The binder, a nanobody, covers a mostly helical surface of an LpdD-like chaperone-like domain-containing protein from Bacillota, where nonpolar side chains lie among charged ones.

Target sequence: MDERIKLTQGTGKTALNYEITPVGKDILILLTGGDAHIGCTAIGDDGRLSSYTPQSHKDDALAIPLAKKVSQNLHCVCTVVAGFHLDDITREEIAEVVANAEQGMTQVLEAIEKN

Starting binder sequence: QVQLVESGGGLVQAGGSLRLSCAASGLYFGLLAMAWFRRAPGKEREFVAAILSVLGITYYADSVKGRFTISRDHAKNTVSLQMNSLRPEDTAVYYCAAEKIIHDRPSGKYTTKTYWGQGTRVTVSA

A model of the two together, with the target as the first chain:
Amino acid sequence: MDERIKLTQGTGKTALNYEITPVGKDILILLTGGDAHIGCTAIGDDGRLSSYTPQSHKDDALAIPLAKKVSQNLHCVCTVVAGFHLDDITREEIAEVVANAEQGMTQVLEAIEKN
Amino acid sequence: QVQLVESGGGLVQAGGSLRLSCAASGLYFGLLAMAWFRRAPGKEREFVAAILSVLGITYYADSVKGRFTISRDHAKNTVSLQMNSLRPEDTAVYYCAAEKIIHDRPSGKYTTKTYWGQGTRVTVSA
Repeated sequence: MDERIKLTQGTGKTALNYEITPVGKDILILLTGGDAHIGCTAIGDDGRLSSYTPQSHKDDALAIPLAKKVSQNLHCVCTVVAGFHLDDITREEIAEVVANAEQGMTQVLEAIEKN
Repeated sequence: QVQLVESGGGLVQAGGSLRLSCAASGLYFGLLAMAWFRRAPGKEREFVAAILSVLGITYYADSVKGRFTISRDHAKNTVSLQMNSLRPEDTAVYYCAAEKIIHDRPSGKYTTKTYWGQGTRVTVSA
């Protein structure tokens, strides 16, 4: 894989955007949605994990599972930077984001394997 | 298979503190919320606190606000309940619960399923 892959999972304000960049055999992913920012950075290393979430951010729920899963499946280092925010988000919208993140992880793995 | 395992219960004097922990296994994805409920002898199970997985929004029962704090560690898939200023009325079996999204990919629709732990006993003596 020599080129950046971009994909979107879901529609509307709960959609998640993935930018996947190869770094040799390793993977860097920028995951954003809503009011995008830099929230959590998670580093997966064949399932091992290290992460940092800046004060007042809660993006570790999105970054951590993706970094672990990609690094385990591909036996690589995978760094995910995630930033998602919606003001006044409803419980239903949170469920949509969670569902989009689960499906998006599958799409990310498939996209990487295609290349 | 989803499993929830609580720990940290015990006997404590009124005014004291305890920290409960709940470890979830089999839940990598699709987790909407984790929560604590309690059941006192002869009473129905009641809500104590919840935390949503995205954005970490928390909810508390009025009876525990300002005394209890729920927190989540996504790396370890655990939820904790810090219980301060304990009262005899807090005596109960405390249950961990997790709400998982059940996703139907062809339709794009989803529902939720709630998983329960077996409980950990907290006794607050006068």

All structures and binding effects here come from computation, not measurement. Each design makes one binder mutation in the running best, initially the starting sequence.

## Design 1: position 110

Q: Is predicted binding lower or higher after Y to V at position 110?

A: Neither; essentially the same. In CDR3, Y110 rests against target A95 and E96. The smaller valine makes no lasting contact, while binder V54 picks up target F84. The ring seems dispensable, but the running best is unchanged.

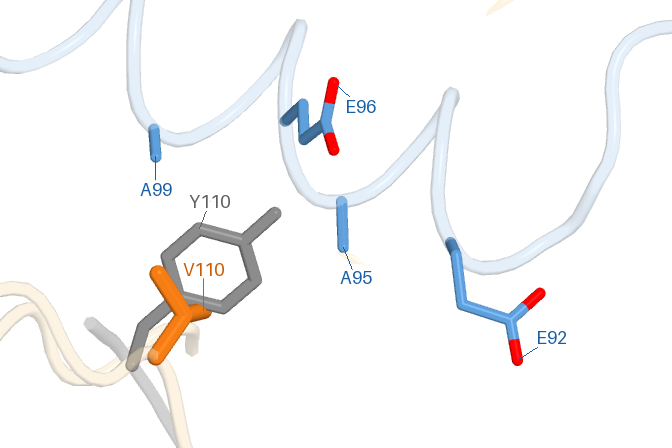
Y (gray) to V (orange) at position 110, with target E92, A95, E96 and A99 in blue. These views use one predicted model apiece and draw its polar contacts as dashes; some don't hold up in repeat predictions, and the text doesn't count them.

## Design 2: position 105

Q: Does the variant with R to Q at position 105 lose affinity?

A: No, predicted affinity is preserved. Neither side chain at this CDR3 position holds a contact with the target, which may explain why removing the charge matters little. R105 stays.

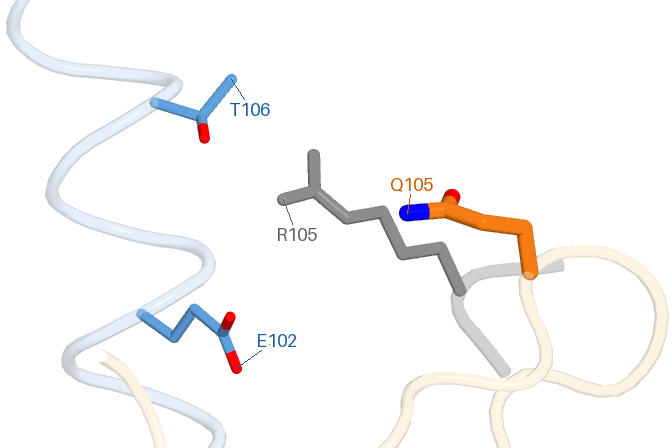
R to Q at position 105, with target E102 and T106.

## Design 3: position 101

Q: Could you check whether I to V at position 101 gives the target a stronger partner than the running best?

A: Yes, a stronger predicted partner, and the mutation is carried forward. Both CDR3 side chains sit against target A95 and V98. Elsewhere, binder H74 gains target I64 and binder Y110 loses target A95. Valine, one carbon smaller, may fit this nonpolar patch more comfortably.

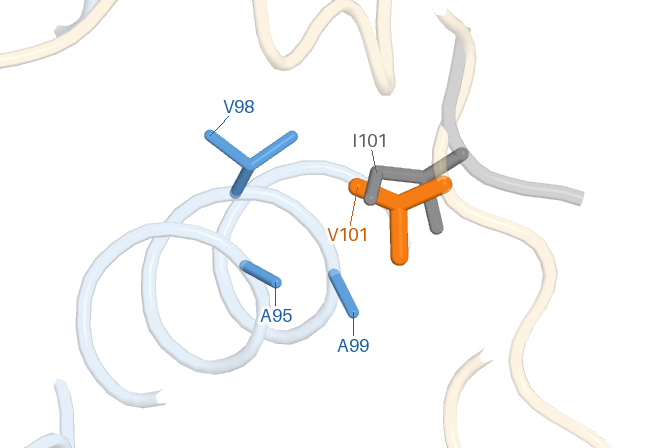
I to V at position 101, with target A95, V98 and A99.

## Design 4: position 29

Q: Is predicted binding lower or higher after F to W at position 29?

A: Lower. In CDR1, F29 lies against target P65, K69, E102 and M105; tryptophan loses P65. Binder H74 also leaves target I64, binder A75 loses its backbone hydrogen bond to target K68, and binder K100 its salt bridge to target E102. The larger ring may displace the binder, and F29 stays.

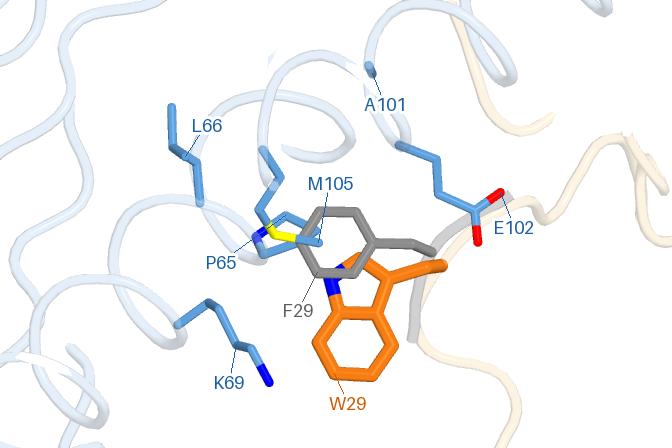
F to W at position 29, with target P65, K69, E102 and M105.

## Design 5: position 32

Q: Does L to E at position 32 cost affinity?

A: Yes, predicted affinity falls sharply. L32 in CDR1 nestles against target R91, I94 and A95, whereas the glutamate variant cannot be placed reliably. Burying a charge there is probably costly, even beside an arginine. L32 stays.

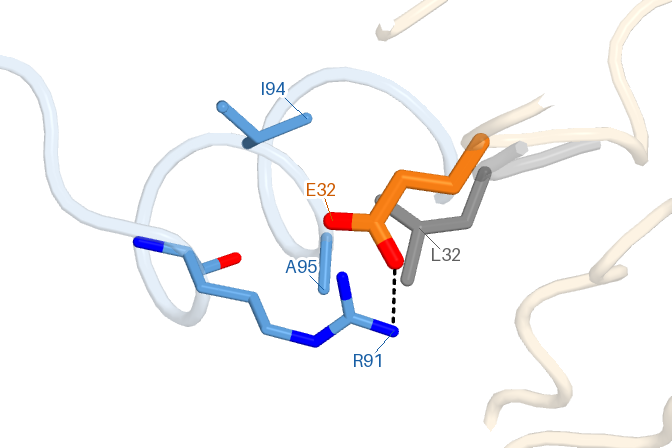
L to E at position 32, with target R91, I94 and A95.

## Design 6: position 30

Q: Does G to N at position 30 give the target a stronger partner?

A: No, a weaker one is predicted. Both residues only graze target V98 and E102, but binder F29 loses target K69, and the bridge from binder K100 to target E102 breaks. Glycine, which stays, may permit a CDR1 shape that supports those contacts.

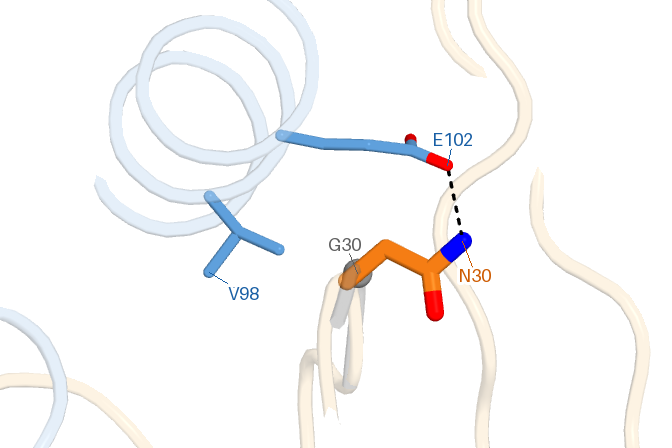
G to N at position 30, with target V98 and E102.

## Design 7: position 101

Q: Is modelled binding lower or higher after V to N at position 101?

A: Far lower. Binder V101 covers target A95 and V98; with asparagine, no dependable binding arrangement emerges. The two are similar in size, so a polar amide on a nonpolar patch is the likely problem. V101 stays.

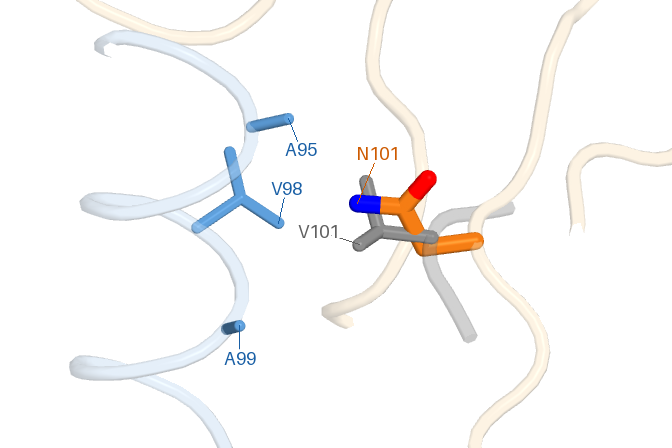
V to N at position 101, with target A95, V98 and A99.

## Design 8: position 31

Q: Does the variant with L to V at position 31 lose affinity?

A: No, it gains predicted affinity and becomes the running best. Both nonpolar side chains at this CDR1 position merely brush target V98, so the contacts do not explain the gain.

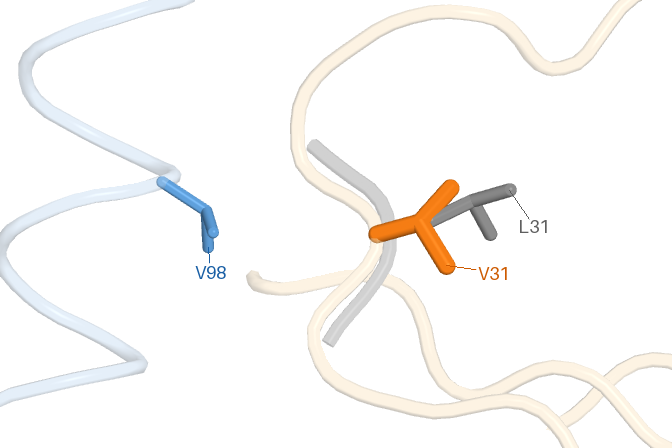
L to V at position 31, with target V98.

## Design 9: position 29

Q: With binder V31 in place, does F to W at position 29 make a stronger partner?

A: No, a far weaker one is predicted. Binder F29 now reaches target L66 as well as P65, K69, E102 and M105. Tryptophan loses L66, and binder H74 again leaves target I64. The site appears to suit the smaller ring, which stays.

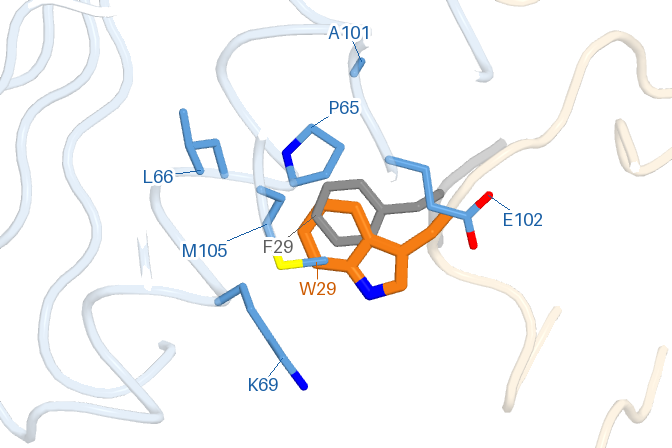
F to W at position 29, with target P65, L66, K69, E102 and M105.

## Design 10: position 105

Q: Is computed binding lower or higher after R to T at position 105?

A: Neither; about the same. Binder R105 now skims target Q103, while the shorter threonine has no persistent contact. That light touch seems to contribute little, and the running best stands.

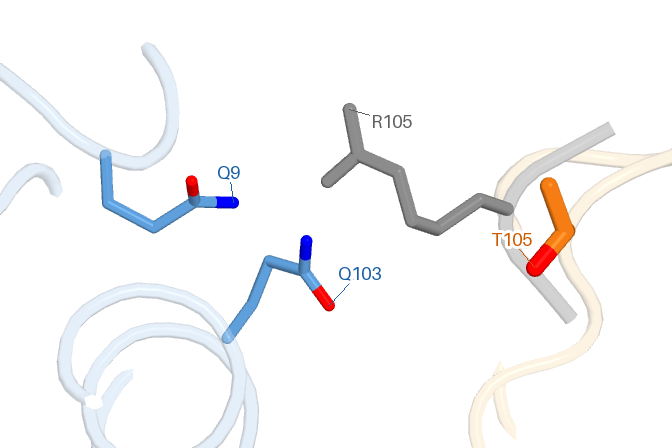
R to T at position 105, with target Q9 and Q103.

## Design 11: position 103

Q: Does H to S at position 103 cost affinity?

A: Yes, the predicted loss is large. Binder H103, in CDR3, has no stable target contact in the running best, whereas serine settles against target Q103. The contacts leave this loss unexplained. H103 stays.

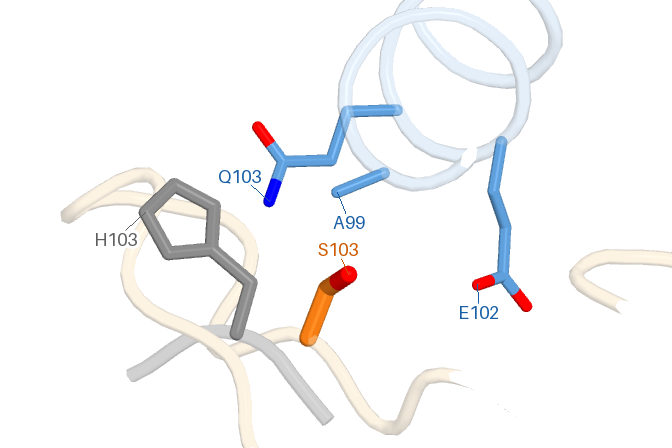
H to S at position 103, with target A99, E102 and Q103.

## Design 12: position 105

Q: Could you check whether R to D at position 105 makes a stronger partner?

A: It makes an equivalent one in the prediction. Aspartate gives up arginine's glancing contact with target Q103. Even charge reversal is tolerated, suggesting that this position lies outside the working interface. R105 stays.

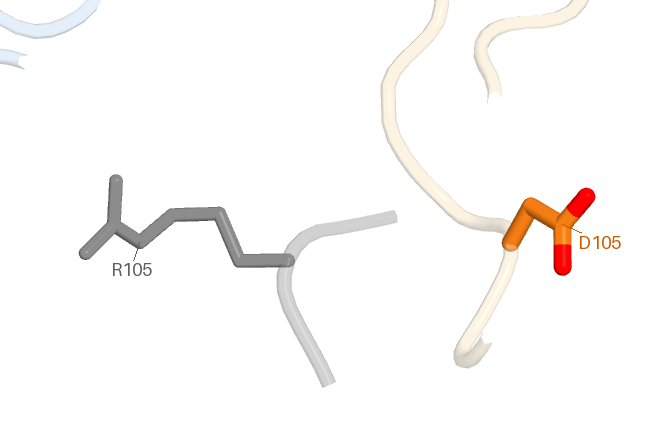
R to D at position 105, with the old binder laid onto the new pose and no target residue close enough to draw.

## Design 13: position 54

Q: Is predicted binding lower or higher after V to I at position 54?

A: Neither; essentially the same. In CDR2, V54 meets target I94, and the longer isoleucine also reaches target L62, V97 and V98. The added nonpolar contact brings no clear benefit, so V54 stays.

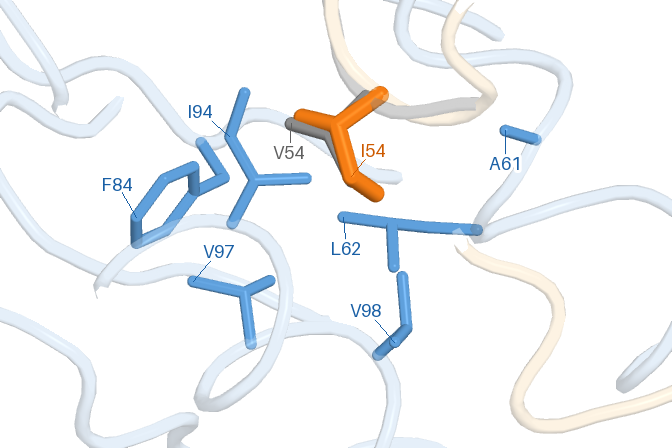
V to I at position 54, with target L62, I94, V97 and V98.

## Design 14: position 55

Q: Does the variant with L to G at position 55 lose affinity?

A: No, it gains predicted affinity and becomes the running best. L55 in CDR2 only grazes target K58, H85, L86 and I89. Glycine keeps just the light touch on K58, and binder H74 loses target I64. Lost contacts do not explain a gain, though shedding a poorly seated side chain might let the loop relax.

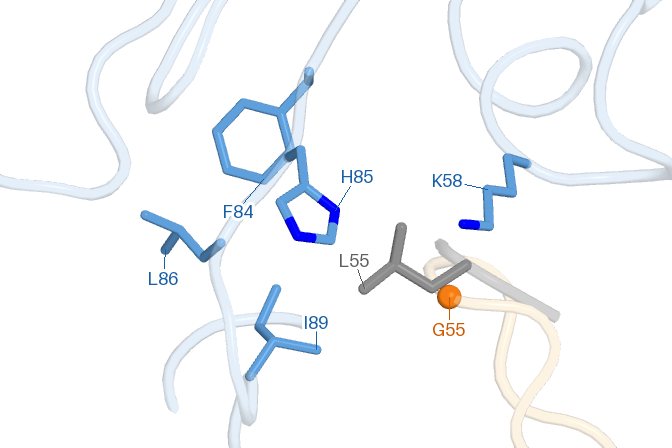
L to G at position 55, with target K58, H85, L86 and I89.

## Design 15: position 32

Q: Does L to I at position 32 give the target a stronger partner?

A: No, a weaker one is predicted. Isoleucine keeps target R91 and A95 but loses I94, perhaps because it branches nearer the backbone. Binder H103 gains contact with target A99 and Q103, including a hydrogen bond to the latter, apparently without compensating. L32 stays.

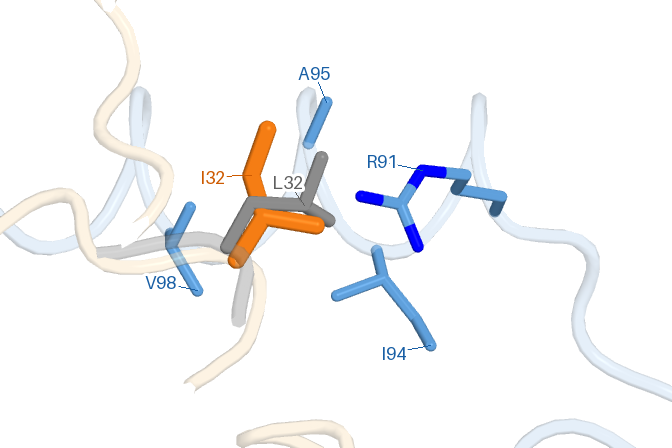
L to I at position 32, with target R91, I94, A95 and V98.

## Design 16: position 99

Q: Is predicted binding lower or higher after E to R at position 99?

A: Far lower. In CDR3, E99 forms a salt bridge with target R91, while the arginine variant finds no convincing placement. Two positive charges probably repel where opposite ones attracted. E99 stays.

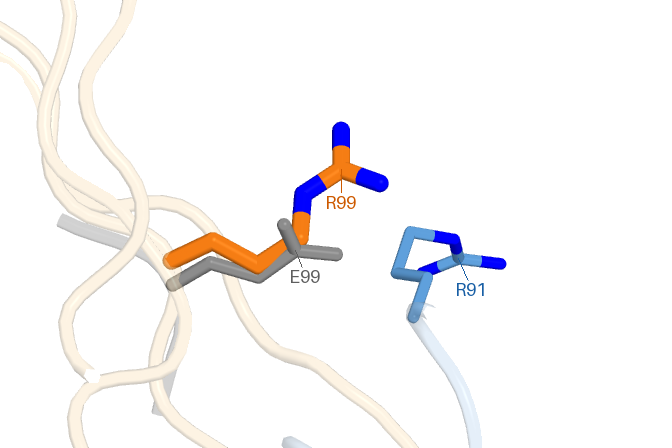
E to R at position 99, with target R91.

## What the target wants

Design 14 is the overall best, with predicted binding far stronger than the start's. It combines I to V at position 101, L to V at position 31 and L to G at position 55.

Final binder sequence: QVQLVESGGGLVQAGGSLRLSCAASGLYFGVLAMAWFRRAPGKEREFVAAILSVGGITYYADSVKGRFTISRDHAKNTVSLQMNSLRPEDTAVYYCAAEKVIHDRPSGKYTTKTYWGQGTRVTVSA

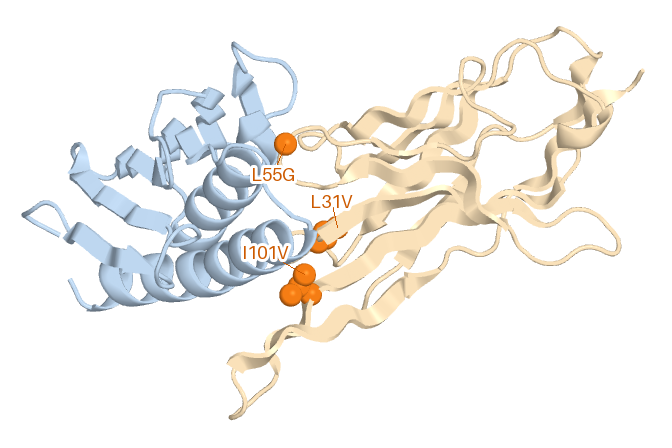
The final complex, with the target pale blue, the binder pale orange and side chains that differ from the start as orange spheres.

The predictions favor closely fitted nonpolar side chains: binder F29 against target P65, L66 and M105, binder L32 against target I94 and A95, and binder V101 against target A95 and V98. Binder L52 and V54 also cover target I94, and framework H74 meets target D60 and A61. Salt bridges complete the interface, joining binder E99 to target R91 and binder K100 to target E102.

For less evident reasons, the predictions also favor binder G30, V31, G55 and H103, while positions 54, 105 and 110 tolerate the mutations tried. They argue against a larger ring at 29, a negative charge or altered branching at 32, a polar side chain at 101 and a positive charge at 99.